Biochemist: The target is an HNH domain-containing protein from Pseudomonadota, possibly just one domain of it: MNLLIPIHATQPVRRTDISIKSKYTAYKVDLRTDFLKKCGYCGTADYYSGGQRGFHIDHFAPKIKFAHLINEYKNLVYCCPICNLGKSDDWPGDDPKTSFLNDIGYVDPCLPLYLDHIARDKSGQIVALTNLGKYIHTKLKLNLKRRQICWLLDKMESQLQILDKIIAEDEENLELLKAFRLVTKQYLEHIGILKSE

The starting nanobody, numbered sequentially along the chain: EVQLVESGGGLVQPGGSLRLSCAASGGTISDDSMGWFRQAPGKEREFVAAIWVLMDVTAYADSVKGRFTISADNSKNTAYLQMNSLKPEDTAVYYCAKSAGSGYADWGQGTLVTVSS

Predicted complex (target, then binder):
């Protein structure tokens, strides 16, 4: 586990100039933008789970325990269904400002501190770096293969787009065409794995 | 915030060798593509080589295949271009680049390679 990759290439940041809305569901477009269309916890792009309509709004400090925070933008996380359902209303105590205690609880994914606990290895698997990280990893089911495969598919798609642009400038270059074919084969294999999940 | 610094350029005789280095900071090279491009005087910039460390894929322009080797050392966050059997036609400013999304977004300032007797 020597090479570690951050869950987010760009850290999600909640805008501070958000207009107050009457209910938290009205913030979904703003959250999607601030979280770069990806799950705050696992980094999965929302188009793998039905886009904006398929994604959830997680109350970081759970709404059932802390009703006064239900519409607070700073308490909202854009997330995939699996992470939201895994976290549910789990919390380490009765204080919404204390999100973890004794290696139990959660870290706001908008904080750089989140990356001290959760990362990807060079194969794209999500790994826990600390005991708190192990708690989060288990609760959110970050070991599911689809987390790895969806991330790898996005990387392969980006590389195919780069190769296509380079090939457009040198269309008879066999070496470039072979590379394109190799990445395409890997992409199709990973699509097959995702379909079997 | 991603910065790329090339080094290793210089004057070399035909048939000689050079190794170019591209040290990256502010981002990791391991989850993206690293590429080398070159621009000769009066010509457009052209692709030389690329590496995708995550998928263990390399690609080369036909003009350098068999003579140039791209590699990466993740522990040093550095990409390399080993250039062997250099020809006068290889004379150019060599640029390294790092991908972001669907293109090369971060570029070095370049290092000059001159192949001349």
């Amino acid at each position: 586990m020597n090479l570690l990759i951050p869950i987010h290439a760009t850290q999600p940041v909640r805008r501070t100039d958000i207009s107050i809305k009457s209910k938290y569901t009205a913030y979904k477009v703003d959250l999607r933008t601030d979280f770069l269309k990806k799950c705050g916890y696992c980094g999965t792009a929302d188009y793998y789970s039905g886009g904006q309509r398929g994604f959830h709004i997680d109350h970081f400090a759970p709404k059932i325990k802390f009703a006064h925070l239900i519409n607070e933008y700073k308490n909202l996380v854009y997330c995939c269904p699996i992470c939201n359902l895994g976290k549910s209303d789990d919390w380490p105590g009765d204080d919404p400002k204390t999100s973890f205690l004794n290696d139990i609880g959660y870290v706001d994914p908008c904080l750089p501190l989140y990356l001290d606990h959760i990362a990807r290895d060079k194969s794209g698997q999500i790994v826990a770096l600390t005991n708190l990280g192990k708690y989060i990893h288990t609760k959110l089911k970050l070991n599911l293969k689809r987390r790895q495969i969806c991330w790898l598919l996005d990387k392969m798609e980006s590389q195919l787009q780069i190769l296509d642009k380079i090939i457009a400038e040198d269309e008879e270059n066999l070496e470039l065409l072979k590379a394109f074919r190799l990445v395409t084969k890997q992409y199709l294999e990973h699509i097959g794995i995702l379909k079997s999940e | 915030e991603v910065q790329l610094v090339e080094s290793g350029g210089g004057l070399v005789q035909p048939g000689g060798s050079l190794r170019l280095s591209c040290a990256a900071s502010g981002g990791t090279i391991s989850d993206d593509s690293m590429g080398w491009f070159r621009q000769a005087p009066g010509k457009e910039r052209e692709f030389v080589a690329a590496i995708w460390v995550l998928m263990d894929v390399t690609a080369y322009a036909d003009s350098v295949k068999g003579r140039f080797t791209i590699s990466a050392d993740n522990s040093k966050n550095t990409a390399y271009l080993q250039m062997n059997s250099l020809k006068p036609e290889d004379t150019a400013v060599y640029y390294c680049a790092k991908s972001a999304g669907s293109g090369y977004a971060d570029w070095g300032q370049g290092t000059l390679v001159t192949v001349s007797s």

Structural biologist: All the structures and binding effects we discuss are predicted by computation, and none is measured.

Biochemist: The first design combines S102H and Y104N in the binder's CDR3. S102 hydrogen-bonds to target Q161 and, through the backbone, to K165, while Y104 rests against target I162. What happens?

Structural biologist: It ranks far worse, so the starting nanobody remains the reference. The complex cannot be modelled reliably, leaving no new contacts to interpret. Histidine may crowd the site, or asparagine may cover the isoleucine poorly.

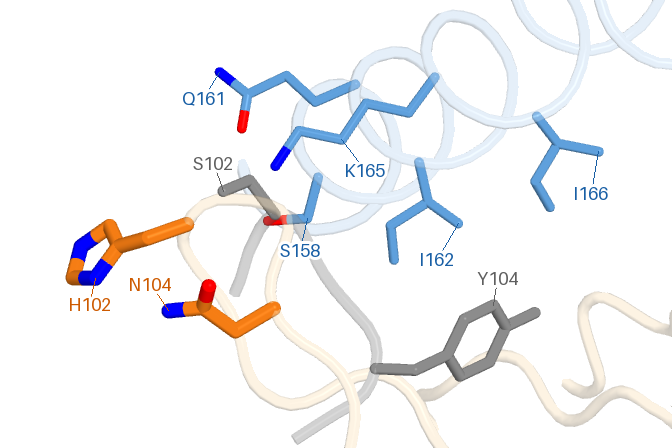
S102H and Y104N near target Q161, I162 and K165, with old side chains gray, new ones orange and target residues blue. Throughout, dashed lines are the polar contacts of just the one model drawn; a bond that most other predictions lack is treated as absent in the text.

Biochemist: Next come W52F in CDR2 and G103D in CDR3. W52 lies against target Q159, I162 and L163, and G103 only grazes target I162 and K165.

Structural biologist: Predicted affinity increases, and this becomes the reference. F52 keeps the tryptophan's partners, and D103 forms a salt bridge with target K165. Binder V57 gains target A179, while binder S30 and N74 lose target L3. The new charge pair is a plausible cause, but the smaller ring could also contribute.

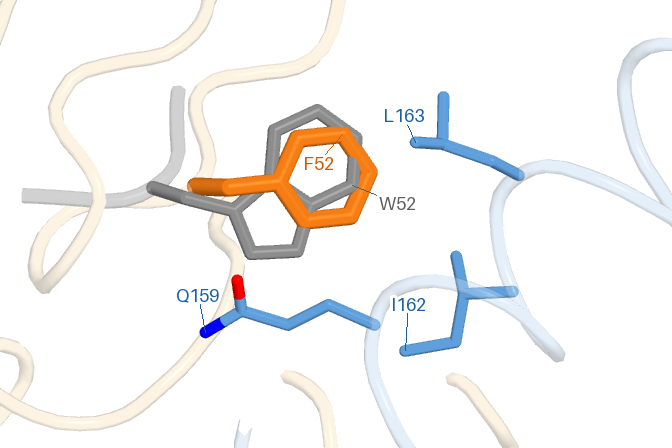
W52F beside target Q159, I162 and L163.

Biochemist: What about D31I in CDR1, with S102T? D31 touches target I5 and W151 and makes a salt bridge with K155. S102 has its bonds to target Q161 and K165.

Structural biologist: The ranking is about the same, and neither is kept. I31 retains those neighbors without the salt bridge. T102 loses the hydrogen bond to target Q161 but still touches it, adds S158 and keeps the backbone bond. Added nonpolar contact may offset the lost polar interactions.

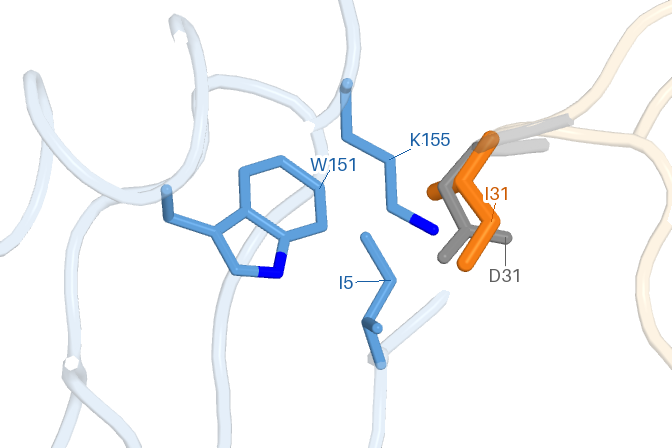
D31I beside target I5, W151 and K155.

Biochemist: Now F52W is paired with G101F in CDR3. F52 contacts target Q159, I162 and L163, while G101 skims target S158 and I162.

Structural biologist: This is predicted to bind more weakly, so the reference stands. W52 has the same partners, and F101 makes a backbone hydrogen bond to target S158. Binder D31 gains a backbone bond to target K155, but binder D32 loses its salt bridge to that lysine. Either larger side chain might strain the fit.

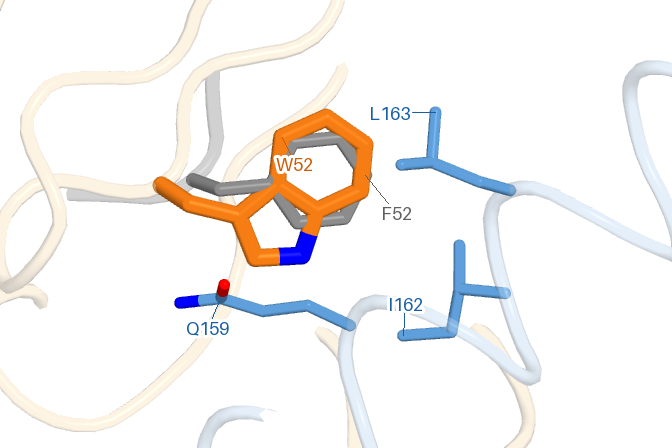
F52W beside target Q159, I162 and L163.

Biochemist: And S30M alone? That CDR1 serine hardly reaches target I5.

Structural biologist: It ranks better and becomes the reference. M30 lies along L3, L4 and I5 in the target's N-terminal loop. A longer, nonpolar side chain probably covers a hydrophobic patch that serine leaves exposed. The gain comes even though binder D32 loses its salt bridge with target K155.

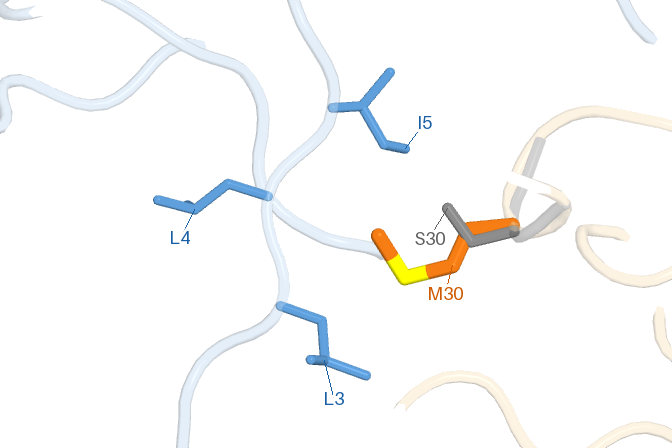
S30M beside target L3, L4 and I5.

Biochemist: S102A removes the hydroxyl from the serine that bonds to target Q161 and K165. How does it fare?

Structural biologist: Predicted affinity is essentially unchanged, and serine stays. A102 loses the hydrogen bond to target Q161 but still touches it and keeps the backbone bond to K165. The hydroxyl seems to add little, perhaps because water serves the glutamine equally well.

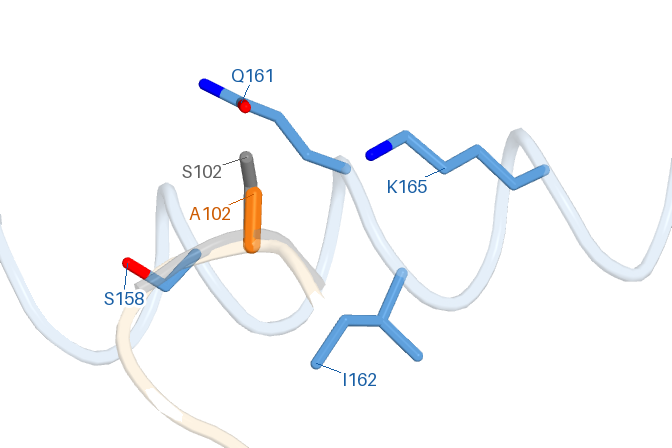
S102A among target S158, Q161, I162 and K165.

Biochemist: Then G101A with Y104H. G101 is in slight contact with target S158 and I162, and Y104 leans on I162.

Structural biologist: The design ranks far worse and is set aside. A101 makes a backbone bond to target K165, but H104 has no lasting partner, and binder S102 loses its hold on target Q161 and K165. That suggests CDR3 shifts, whether from losing glycine's flexibility or tyrosine's broad ring.

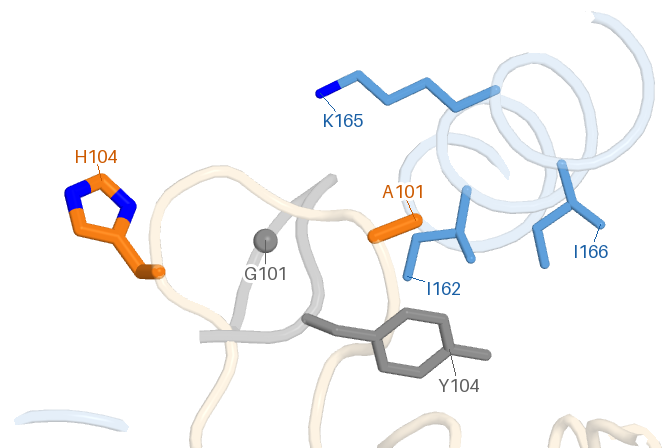
G101A and Y104H near target I162, K165 and I166, with the earlier binder superimposed on the new pose.

Biochemist: What does V57F do? This CDR2 valine sits against helical target residues A179 and V183.

Structural biologist: Predicted affinity decreases, so valine stays. F57 keeps both partners and adds target L163, and binder Y60 gains a backbone bond to target E175, but binder L54 loses target L152. The ring may nudge CDR2 out of position. Extra contacts need not mean a better fit.

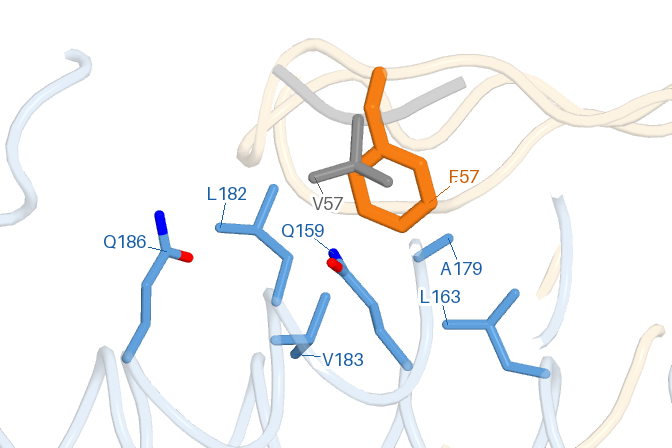
V57F among target L163, A179, L182 and V183.

Biochemist: Consider S33Y in CDR1 with F52Y. S33 brushes target I162, and F52 meets target Q159, I162 and L163.

Structural biologist: The pair ranks far worse and is dropped. No dependable binding arrangement emerges, so contacts cannot explain it. Crowding at binder position 33 is one possibility, and burying a hydroxyl at 52 is another.

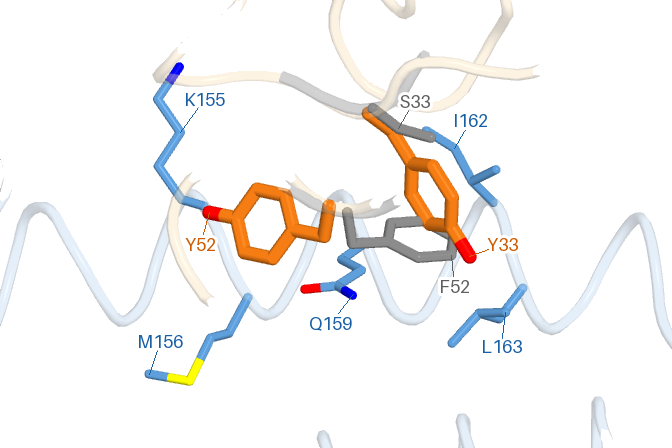
S33Y and F52Y near target M156, Q159, I162 and L163.

Biochemist: In CDR2, what about L54K and M55Y? L54 nestles against target W151, L152 and K155, and M55 against target M156.

Structural biologist: Binding is predicted to be far weaker, and the reference holds. K54 finds no consistent partner, while Y55 lies against target L182 and V183 instead. Binder M30, D31 and V57 also lose contacts. A positive charge seems ill suited to a hydrophobic patch beside target K155, though the tyrosine could also displace the loop.

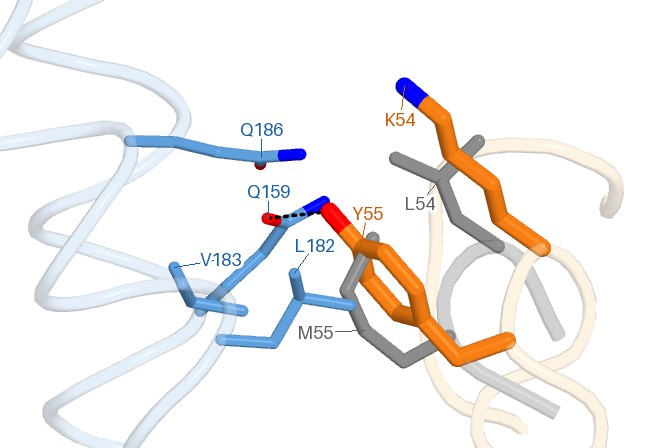
L54K and M55Y with target Q159, L182, V183 and Q186, the earlier binder superimposed on the new pose.

Biochemist: Next are S33K and V57I. S33 only just meets target I162, while V57 contacts target A179 and V183.

Structural biologist: This ranks far worse, and neither carries forward. The predicted placement is too uncertain to read contacts from. A long, charged lysine may be hard to accommodate near target I162, but I cannot exclude an effect of the bulkier residue at binder position 57.

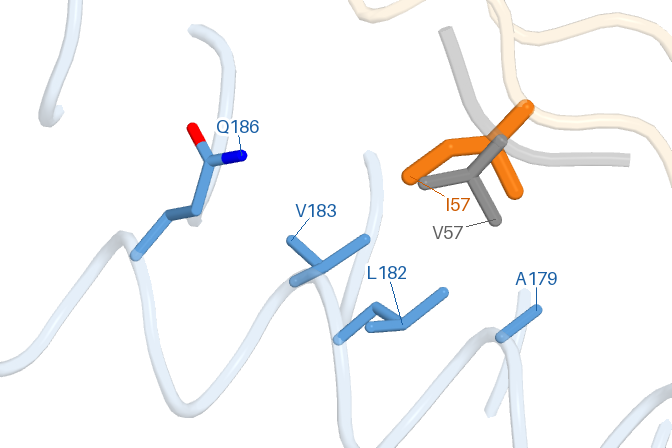
V57I beside target A179, L182, V183 and Q186.

Biochemist: How about M30L, where methionine spans target L3, L4 and I5?

Structural biologist: It ranks level with the reference, which keeps methionine. L30 touches target L3 and I5 but not L4. Apparently either hydrophobic side chain covers enough of the patch, and the L4 contact is dispensable.

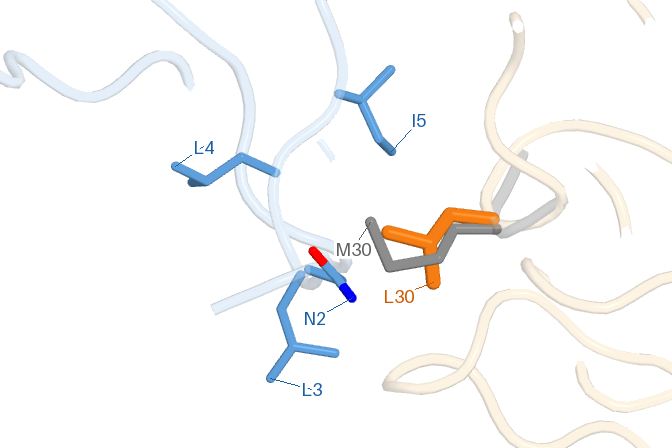
M30L beside target N2, L3, L4 and I5.

Biochemist: Now D31G with L54D. D31 contacts target I5 and W151 and pairs with K155. L54 contacts target W151, L152 and K155.

Structural biologist: Predicted affinity decreases sharply, so both are discarded. G31 only skims target W151, K155 and Q159, and D54 merely grazes target K122. New contacts elsewhere, including a salt bridge from binder D32 to target K155, do not compensate. Both substitutions remove cover from target W151, which probably matters, but their shares cannot be separated.

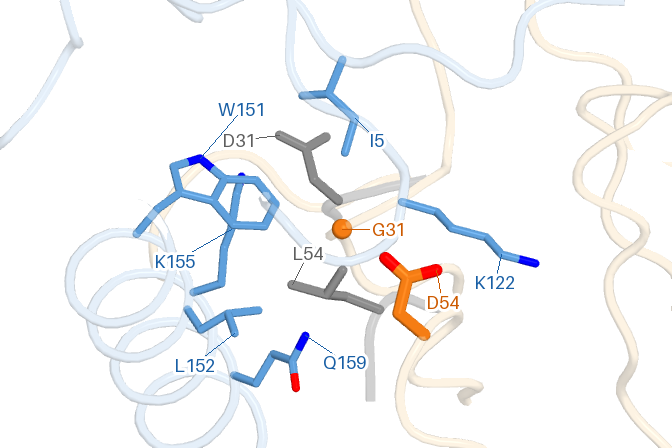
D31G and L54D near target I5, K122, W151, L152 and K155.

Biochemist: And T58R? This CDR2 threonine has only a glancing contact with target A179.

Structural biologist: There is no appreciable change in rank, and threonine stays. R58 is just as peripheral, although binder V57 picks up target L182. The side chain probably faces solvent, where its charge has little to do.

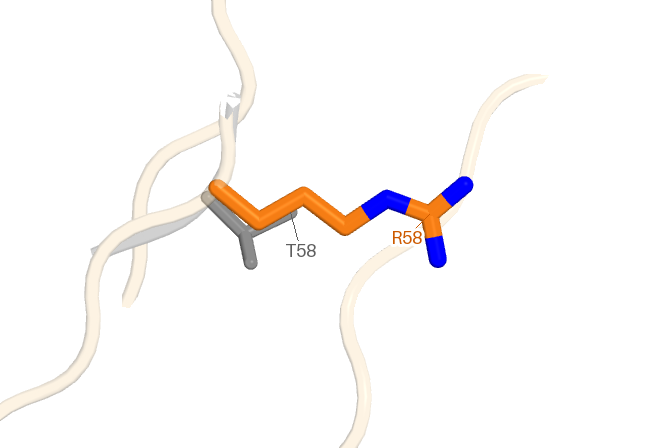
T58R, with no target residue close enough to be drawn.

Biochemist: What about D32A in CDR1 with S102A? D32 now only brushes target K155, and S102 bonds to target Q161 and K165.

Structural biologist: This design is predicted to bind more tightly and becomes the reference. A32 has no persistent target contact, and A102 still touches target Q161 and keeps the backbone bond to K165. Binder M30 trades target L4 for K122 and binder V57 gains target L182, while binder F52 and L54 lose target I162 and L152, respectively.

Since S102A alone is neutral, D32A is the likelier cause. The contacts do not clearly explain why, though removing a poorly paired charge may help CDR1 settle.

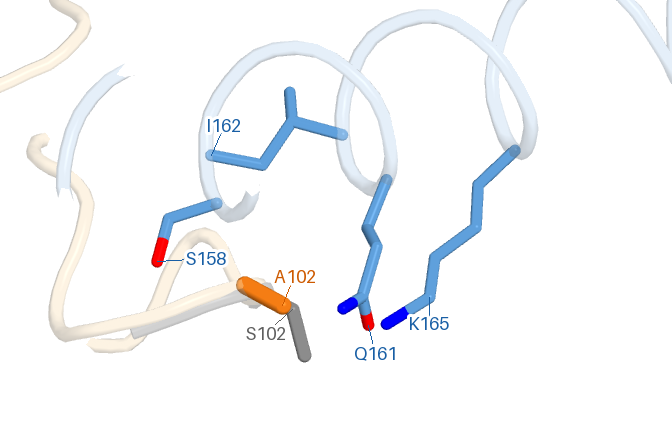
S102A among target S158, Q161, I162 and K165.

Biochemist: Y104W enlarges the ring that rests on target I162. What follows?

Structural biologist: Predicted affinity stays about the same, so tyrosine remains. W104 covers the same isoleucine without gaining a partner. Either large aromatic seems adequate here.

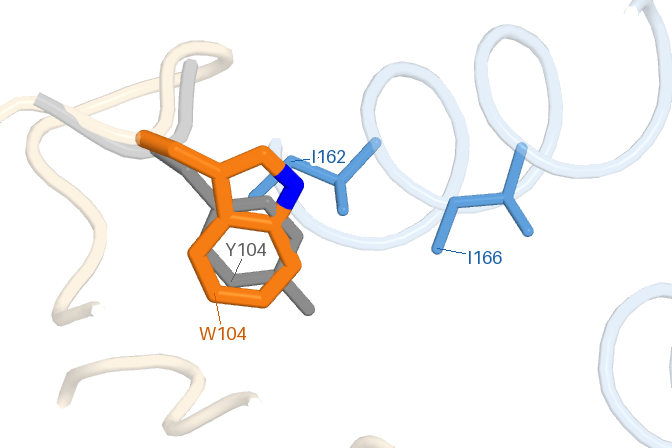
Y104W beside target I162 and I166.

Biochemist: Then S33I with G101Y. In this reference S33 hydrogen-bonds to target Q159, and G101 lightly contacts target S158 and I162.

Structural biologist: It ranks far worse, leaving the reference in place. I33 touches target Q159 and I162 but gives up the hydrogen bond, while Y101 only grazes target E157, S158 and Q161. Binder L54 regains target L152. Both positions may favor small residues, although neither is ever changed alone.

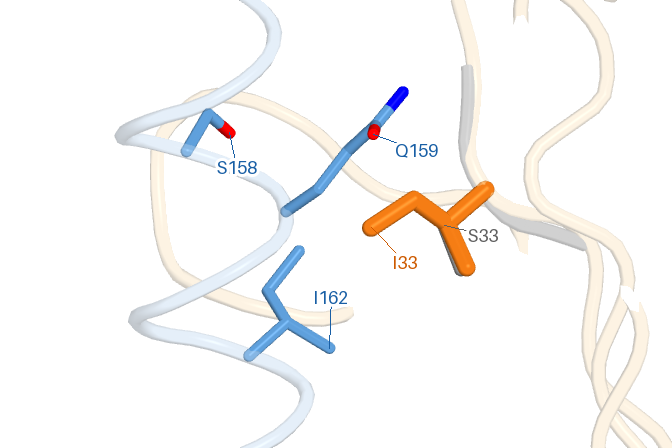
S33I beside target S158, Q159 and I162.

Biochemist: What does A102S do? The alanine touches target Q161 and has the backbone bond to K165.

Structural biologist: The ranking hardly moves, and alanine stays. Serine restores the hydrogen bond to target Q161 without evident benefit. Since this design still carries D32A, it supports that substitution as the source of the earlier gain.

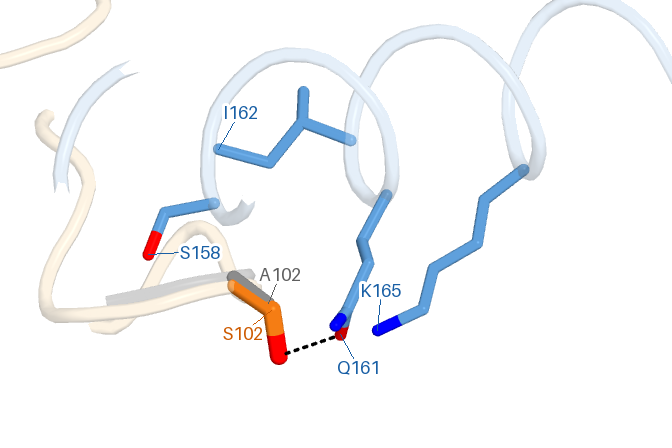
A102S among target S158, Q161, I162 and K165.

Biochemist: Which design is best overall?

Structural biologist: The one carrying S30M, D32A, W52F, S102A and G103D. It ranks far better than the start, and its interface is predicted with confidence.

Its sequence is: EVQLVESGGGLVQPGGSLRLSCAASGGTIMDASMGWFRQAPGKEREFVAAIFVLMDVTAYADSVKGRFTISADNSKNTAYLQMNSLKPEDTAVYYCAKSAGADYADWGQGTLVTVSS

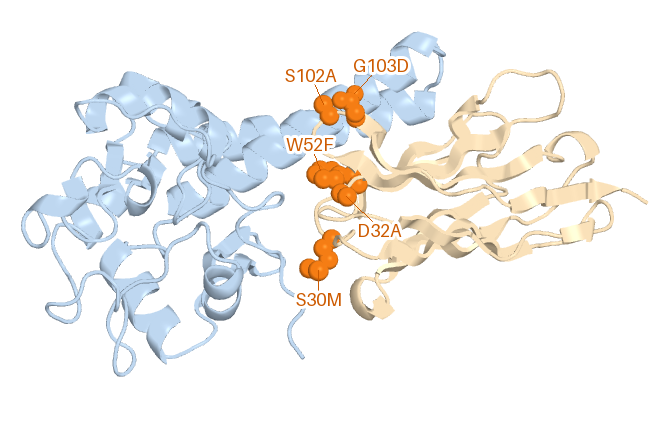
The whole final complex, with the target pale blue, the binder pale orange and side chains that differ from the start as orange spheres.

Biochemist: So what does this target want from a binder?

Structural biologist: The predictions favor hydrophobic coverage with a few well-placed charges. In CDR1, methionine or leucine at 30 covers target L3 and I5, and alanine is preferred to aspartate at 32. Binder D31 covers target W151 and pairs with K155, though isoleucine appears tolerated.

In CDR2, nonpolar side chains meet the helical surface: F52 against target K155, M156, Q159 and V183, L54 against target W151 and K155, M55 against target M156 and Q186, and the compact V57 against target A179, L182 and V183. The framework also contributes in the model, with F47 on target I166 and L176, Y60 making a backbone bond to target N173, and K65 pairing with target E175.

In CDR3, the predictions favor a small residue at 102, aspartate at 103 facing target K165, and a large aromatic at 104 over target I162.

They argue against phenylalanine at binder position 57. More tentatively, because the evidence comes from paired substitutions, they disfavor enlarging binder S33 or G101, putting either charge at 54, or placing a smaller polar residue at 104.